Interviewer: The target is an aminoglycoside phosphotransferase domain-containing protein from Actinomycetes. Its site spans a helix and the neighboring loops and strands, and the binder is a nanobody.

Target: MNLAELARVLELIGIAPQVLALGGHADYSWCVEQAADGSWEVYWLERGNKNSLVRLNTETDACHQLLGRLAYSQLLAGAIRPASAPTS

Starting nanobody: QVQLVETGGGLVQPGGSLRLSCTASGFNFEYYTMNWVRQAPGKGLEWLSGISLGGLYTSYADSVKGRFTISRDNAKNTLYLQMNSLQPDDTAVYFCARSSIYKITPNPDYLDYWGQGTQVTVSS

Here is the predicted structure of the unmutated complex.
């Protein structure tokens, strides 16, 4: 999974692009970017502070980490729901 | 090569309407947030609107909200701006621009590729 695929999937599960900064960083955003040392960082940036920072070795691992976090959040909030049971 | 080509500009009377198009090539259009930006004569750049890659989310500058509508057709690699209730202060060169990050933001520092622009003139 790369950043473009992550962006598409996050849109489909209801994550507004106003809160995403994939491939860079912006305030009040979930950020996924490669640091100068080659590691991948995933964090929420707020007032210059990196919150919930995780460092990973690959783009794929960083994409999966953020996807897992935000998909779980959406499931708990009821924004992702189980498939409808058959009506009978 | 990344190319963005705007069309649909022209001369229109106050209160009139125009629809701008931007045809994209050289990249996977459907994976990018797209934007409209304008520059009035002797003025700086003004971000107008952005649209998410699937088109589910849009945002507008206050100056155009309610009058302009951004849309996209990913099958045709085309971005649109429907402009209604045009006024003389809407006179500008209008640019299509691609975002470098997957965010809708009015900050033009995140716009990596730009079209050549199309002139819109609103005059009686």
């Amino acid at each position: 999974m790369n950043l473009a695929e992550l962006a598409r999937v996050l849109e489909l599960i209801g994550i507004a692009p106003q809160v995403l900064a994939l491939g860079g960083h912006a305030d009040y955003s979930w950020c996924v970017e490669q640091a100068a040392d080659g590691s991948w960082e995933v964090y929420w940036l707020e007032r210059g502070n990196k919150n919930s920072l995780v460092r990973l070795n690959t783009e794929t691992d960083a994409c999966h980490q953020l996807l897992g976090r935000l998909a779980y959040s959406q499931l708990l909030a009821g924004a992702i729901r189980p498939a409808s049971a058959p009506t009978s | 090569q990344v190319q963005l080509v705007e069309t649909g500009g022209g001369l229109v009377q106050p209160g009139g309407s125009l629809r701008l198009s931007c045809t994209a090539s050289g990249f996977n259009f459907e994976y990018y947030t797209m934007n409209w930006v304008r520059q009035a004569p002797g003025k700086g750049l003004e971000w107008l609107s952005g649209i998410s890659l699937g088109g589910l989310y849009t945002s507008y500058a206050d100056s155009v909200k309610g009058r302009f509508t951004i849309s996209r057709d990913n099958a045709k690699n085309t971005l649109y701006l429907q402009m209604n209730s045009l006024q003389p202060d809407d006179t500008a060169v209008y640019f299509c621009a691609r975002s470098s990050i997957y965010k809708i933001t009015p900050n033009p520092d995140y716009l990596d590729y730009w079209g050549q622009g199309t002139q819109v003139t609103v005059s009686s």

How should we read the trials?

Designer: Every structure and outcome here is computed, and none is measured. Each mutation is made on the baseline, the best design so far, and compared with it. Numbering is sequential along each chain, not by an antibody scheme.

Interviewer: Take I104A in CDR3. The isoleucine rests against target P17, and their backbones hydrogen-bond.

Designer: The variant is predicted to bind more weakly, and no reliable pose emerges. Alanine could still make the backbone bond, so the missing side-chain packing is the likely cause.

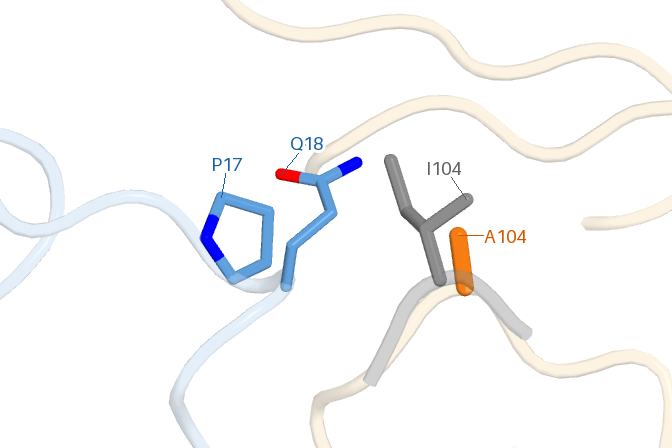
I104A near target P17 and Q18, with the old side chain gray, the new one orange and target residues blue. Throughout, dashed lines are the polar contacts of just the one model drawn; the discussion ignores those that don't recur across predictions.

Interviewer: What about I101W, where the CDR3 isoleucine lies against target A21 and L22?

Designer: It comes out behind in the prediction. The nanobody's placement becomes uncertain, perhaps because tryptophan is too bulky to fit against that strand.

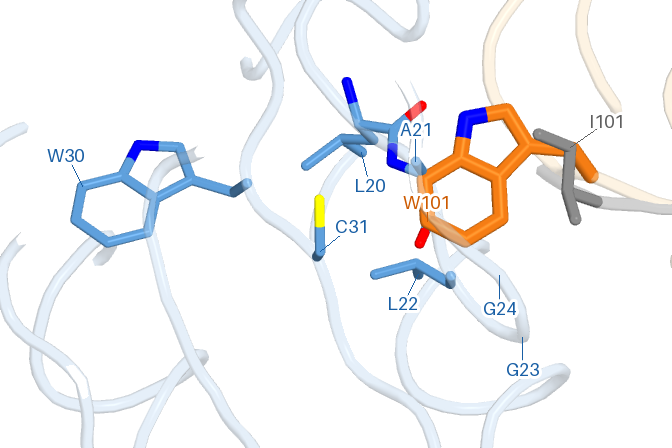
I101W laid onto the baseline's pose, near target L20 through G24, W30 and C31.

Interviewer: T33I changes a CDR1 threonine that has no consistent contact with the target. What happens?

Designer: Predicted affinity is far higher, and this becomes the baseline. The isoleucine only grazes target P17, while binder Y31 gains packing on target R8 and binder L53 gains a backbone hydrogen bond to target E11. It may help seat the neighboring loops, since its own contact hardly explains so large a gain.

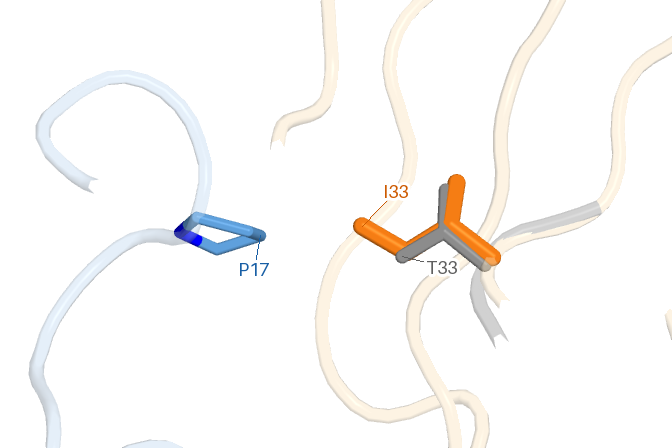
T33I beside target P17.

Interviewer: In CDR2, binder S52 hydrogen-bonds to target E11. How does S52M fare?

Designer: It is strongly disfavored by the calculation, with no dependable pose. Methionine lacks the hydroxyl and probably crowds the glutamate as well.

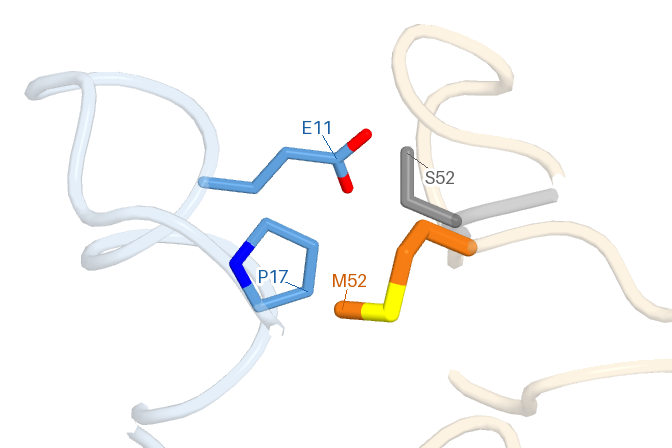
S52M near target E11 and P17.

Interviewer: K103R alters a CDR3 lysine that packs against target L20 and A26 and hydrogen-bonds to the target's S29 and Q18 backbone. What is the result?

Designer: A poorer predicted binder. Arginine keeps those contacts and adds a bond to the target's L20 backbone, but nearby packing shifts and binder I104 loses its backbone bond with target P17. Accommodating the larger group may cost more than the new bond returns.

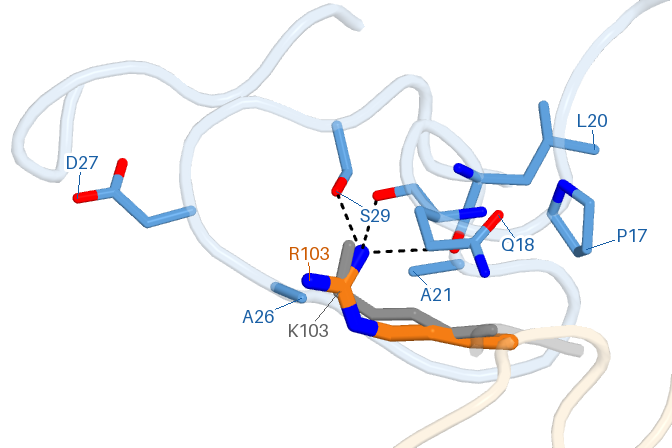
K103R among target P17, Q18, L20, A26 and S29.

Interviewer: And Y57V? That CDR2 tyrosine lies across target E11 and G14 through P17, hydrogen-bonding to the G14 backbone.

Designer: Predicted affinity is far lower, and the complex cannot be placed reliably. Valine probably lacks the reach to cover that loop, and its side chain cannot hydrogen-bond.

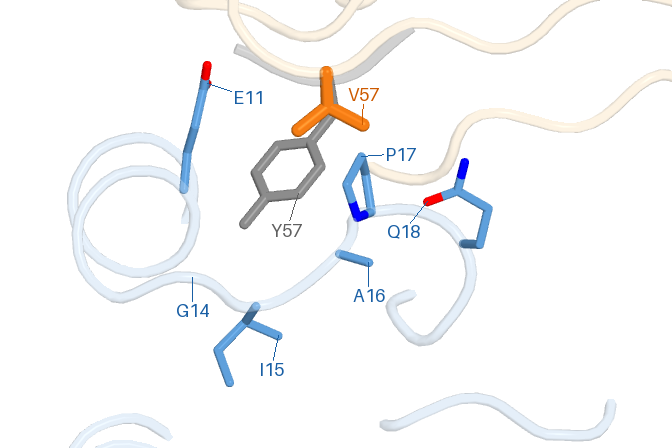
Y57V laid onto the baseline's pose, near target E11 and G14 through Q18.

Interviewer: S52R returns to the serine that bonds to target E11. What does arginine do?

Designer: It comes out far behind in the prediction, without a trustworthy pose. Although its charge complements glutamate, it fares like methionine, which suggests there is little room here.

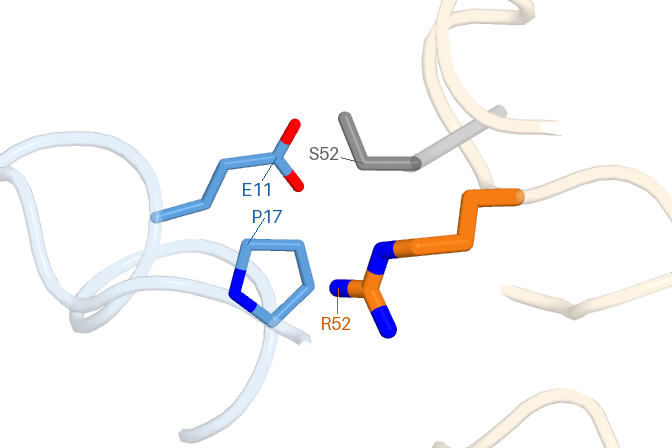
S52R near target E11 and P17.

Interviewer: What of K103W, replacing the lysine that touches target Q18, L20, A26 and S29?

Designer: That variant is predicted to bind much more weakly. Its binding geometry is unresolved, but a broad, rigid ring probably cannot reach the polar partners that a slender lysine does.

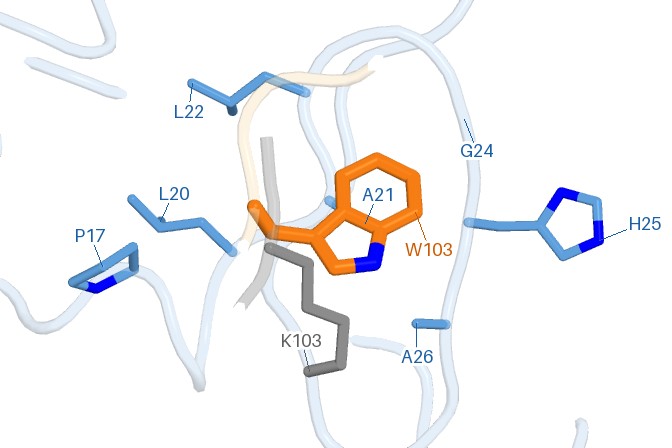
K103W near target P17, L20, L22, H25 and A26.

Interviewer: L56I changes a CDR2 leucine that touches target E11 and bonds to it through the backbone. How does it compare?

Designer: Predicted affinity is essentially unchanged, so the baseline keeps leucine. Isoleucine makes the same contacts, as seems reasonable for a similar side chain whose hydrogen bond comes from the backbone.

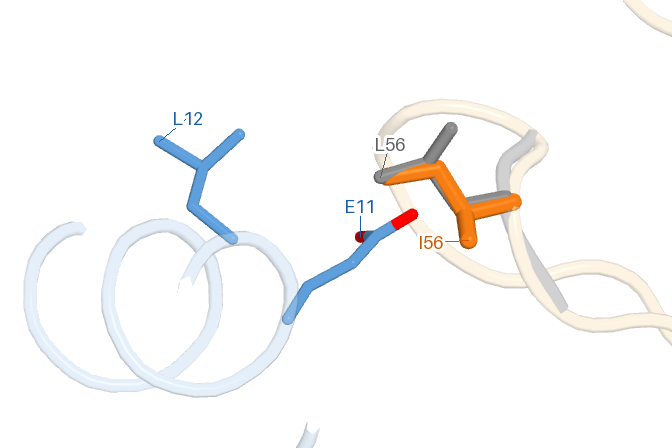
L56I beside target E11 and L12.

Interviewer: K103Y puts tyrosine in place of the lysine bonded to target Q18 and S29. What follows?

Designer: It is a far poorer predicted binder, with no convincing pose. Both aromatics cost more than arginine, suggesting that this position suits a flexible, positively charged hydrogen-bond donor.

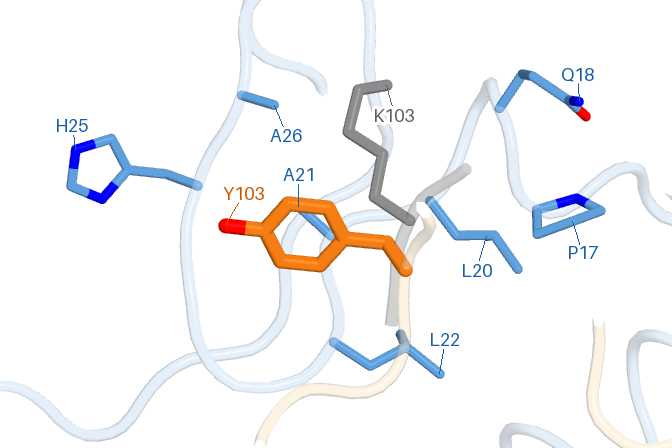
K103Y near target P17, Q18, L20, H25 and A26.

Interviewer: Consider G55F in CDR2, where the glycine backbone hydrogen-bonds to target E11.

Designer: It is favored by the calculation and joins T33I in the baseline. Phenylalanine merely brushes target E11, while binder Y110 gains packing against target A26. The effect may be indirect, as the local contacts do not explain it.

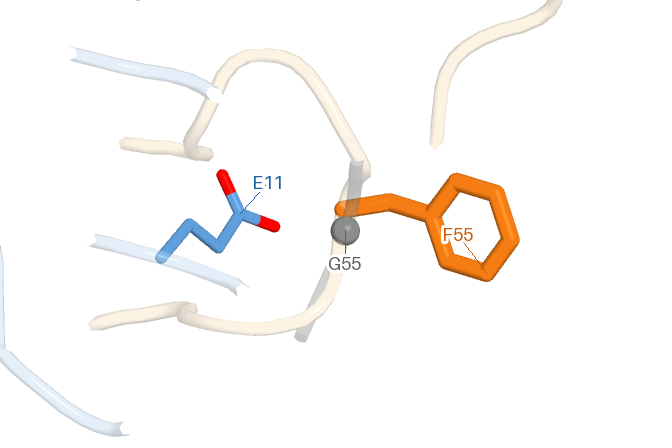
G55F beside target E11.

Interviewer: How about Y57L? The tyrosine now covers target E11, G14, A16 and P17, still bonded to the G14 backbone.

Designer: The variant is predicted to bind more weakly. Leucine retains packing on target E11 and P17 but loses the rest. Taken with valine, this suggests that aliphatic side chains cannot replace the ring and its hydroxyl.

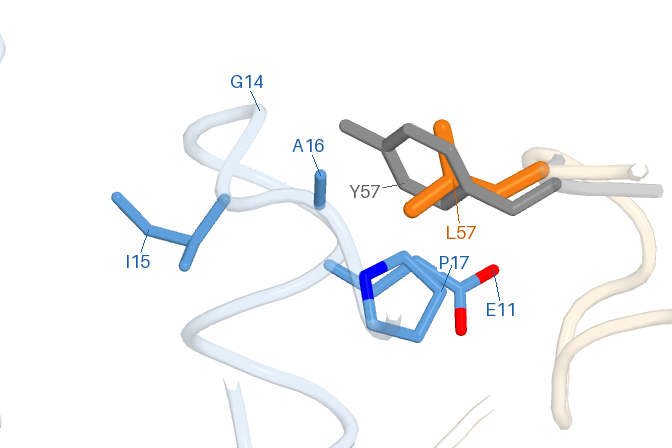
Y57L near target E11 and G14 through P17.

Interviewer: Y31N replaces a CDR1 tyrosine resting on target A4. Where does that land?

Designer: It comes out ahead in the prediction and is carried forward. Asparagine still touches target A4 and adds a hydrogen bond to target R8. A compact acceptor probably suits that arginine better.

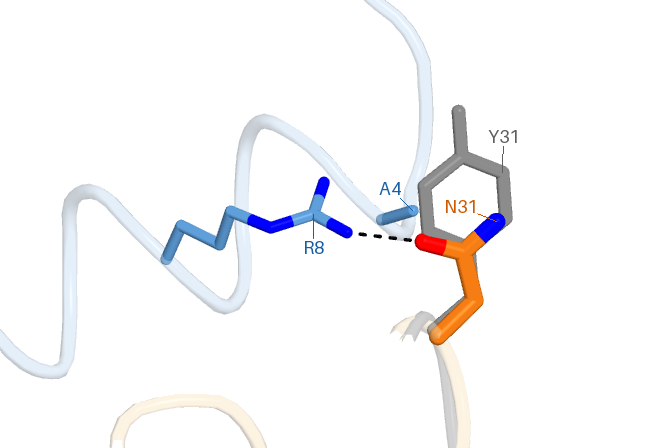
Y31N beside target A4 and R8.

Interviewer: And G54L, at a CDR2 glycine whose backbone bonds to target E11?

Designer: This variant is predicted to bind more tightly and becomes the baseline. Leucine preserves the backbone bond and packs against target R8, E11 and L12, probably burying helix surface that glycine leaves uncovered.

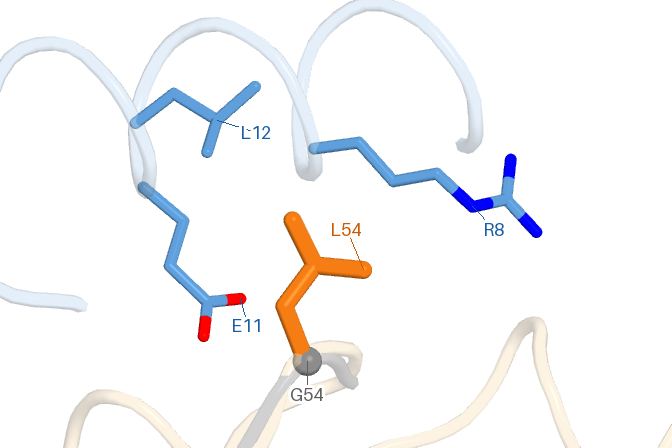
G54L beside target R8, E11 and L12.

Interviewer: N31D puts a negative charge where asparagine touches target A4 and bonds to target R8. What is the effect?

Designer: It comes out about level in the prediction, so asparagine stays. Aspartate keeps the packing and forms a salt bridge with target R8, which also gains contacts from binder E30 and L53. The cost of stripping water from the charges may offset their attraction.

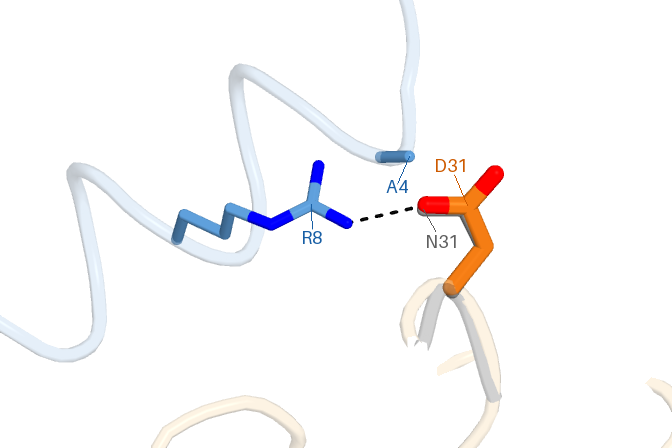
N31D beside target A4 and R8.

Interviewer: In CDR3, binder Y110 bonds to the target's H25 backbone and leans on target A26. What does Y110G do?

Designer: Predicted affinity is lower. Glycine makes no lasting contact, and new packing by binder I101 and K103 apparently does not make up for the tyrosine.

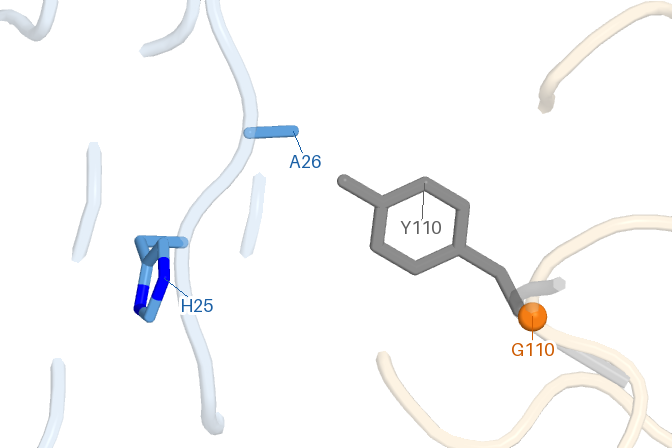
Y110G near target H25 and A26.

Interviewer: What about L53F, where the CDR2 leucine bonds to target E11 through its backbone?

Designer: The calculation disfavors it. Phenylalanine keeps that bond and adds packing on target A4, A7 and R8, so the contacts do not explain the result. The larger ring may strain the fit against the helix.

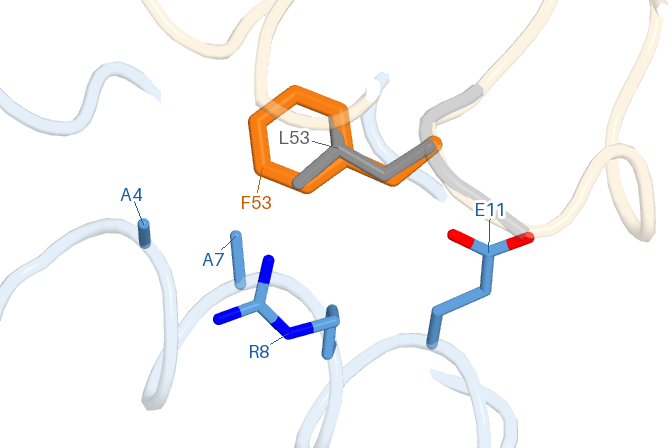
L53F beside target A4, A7, R8 and E11.

Interviewer: Which design is best overall?

Designer: The one carrying Y31N+T33I+G54L+G55F. It is predicted to bind far more tightly than the start, with a confidently modelled interface.

Final nanobody: QVQLVETGGGLVQPGGSLRLSCTASGFNFENYIMNWVRQAPGKGLEWLSGISLLFLYTSYADSVKGRFTISRDNAKNTLYLQMNSLQPDDTAVYFCARSSIYKITPNPDYLDYWGQGTQVTVSS

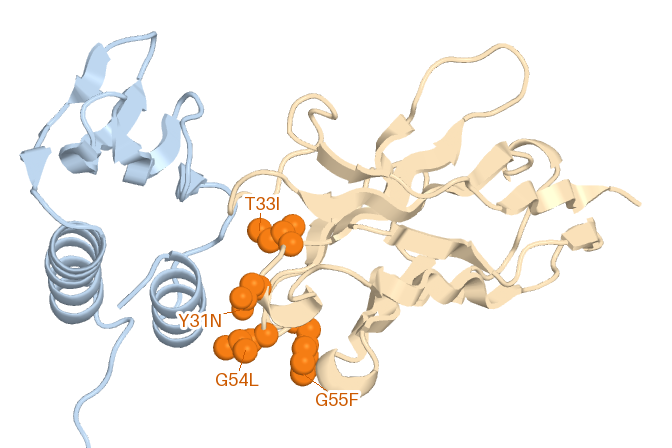
The whole final complex, with the target pale blue, the binder pale orange and side chains that differ from the start as orange spheres.

Interviewer: What does this target want from a binder?

Designer: The predictions favor a CDR2 that surrounds target E11 with hydrogen bonds, from a small serine at binder position 52 and the backbone of 53 through 56, while tyrosine at 57 covers the adjoining target loop. They prefer leucine at binder positions 53 and 54, phenylalanine at 55 and isoleucine at 33, with leucine or isoleucine at 56. Facing target R8, binder position 31 does about equally well with asparagine or aspartate.

In CDR3, they favor isoleucines at 101 and 104 for packing, lysine at 103 to reach target Q18 and S29, and tyrosine at 110 to meet target H25 and A26. They disfavor long side chains at binder position 52, aromatic replacements at 53, 101 and 103, arginine at 103, and trimming 57, 104 or 110. Added contacts alone do not guarantee higher predicted affinity.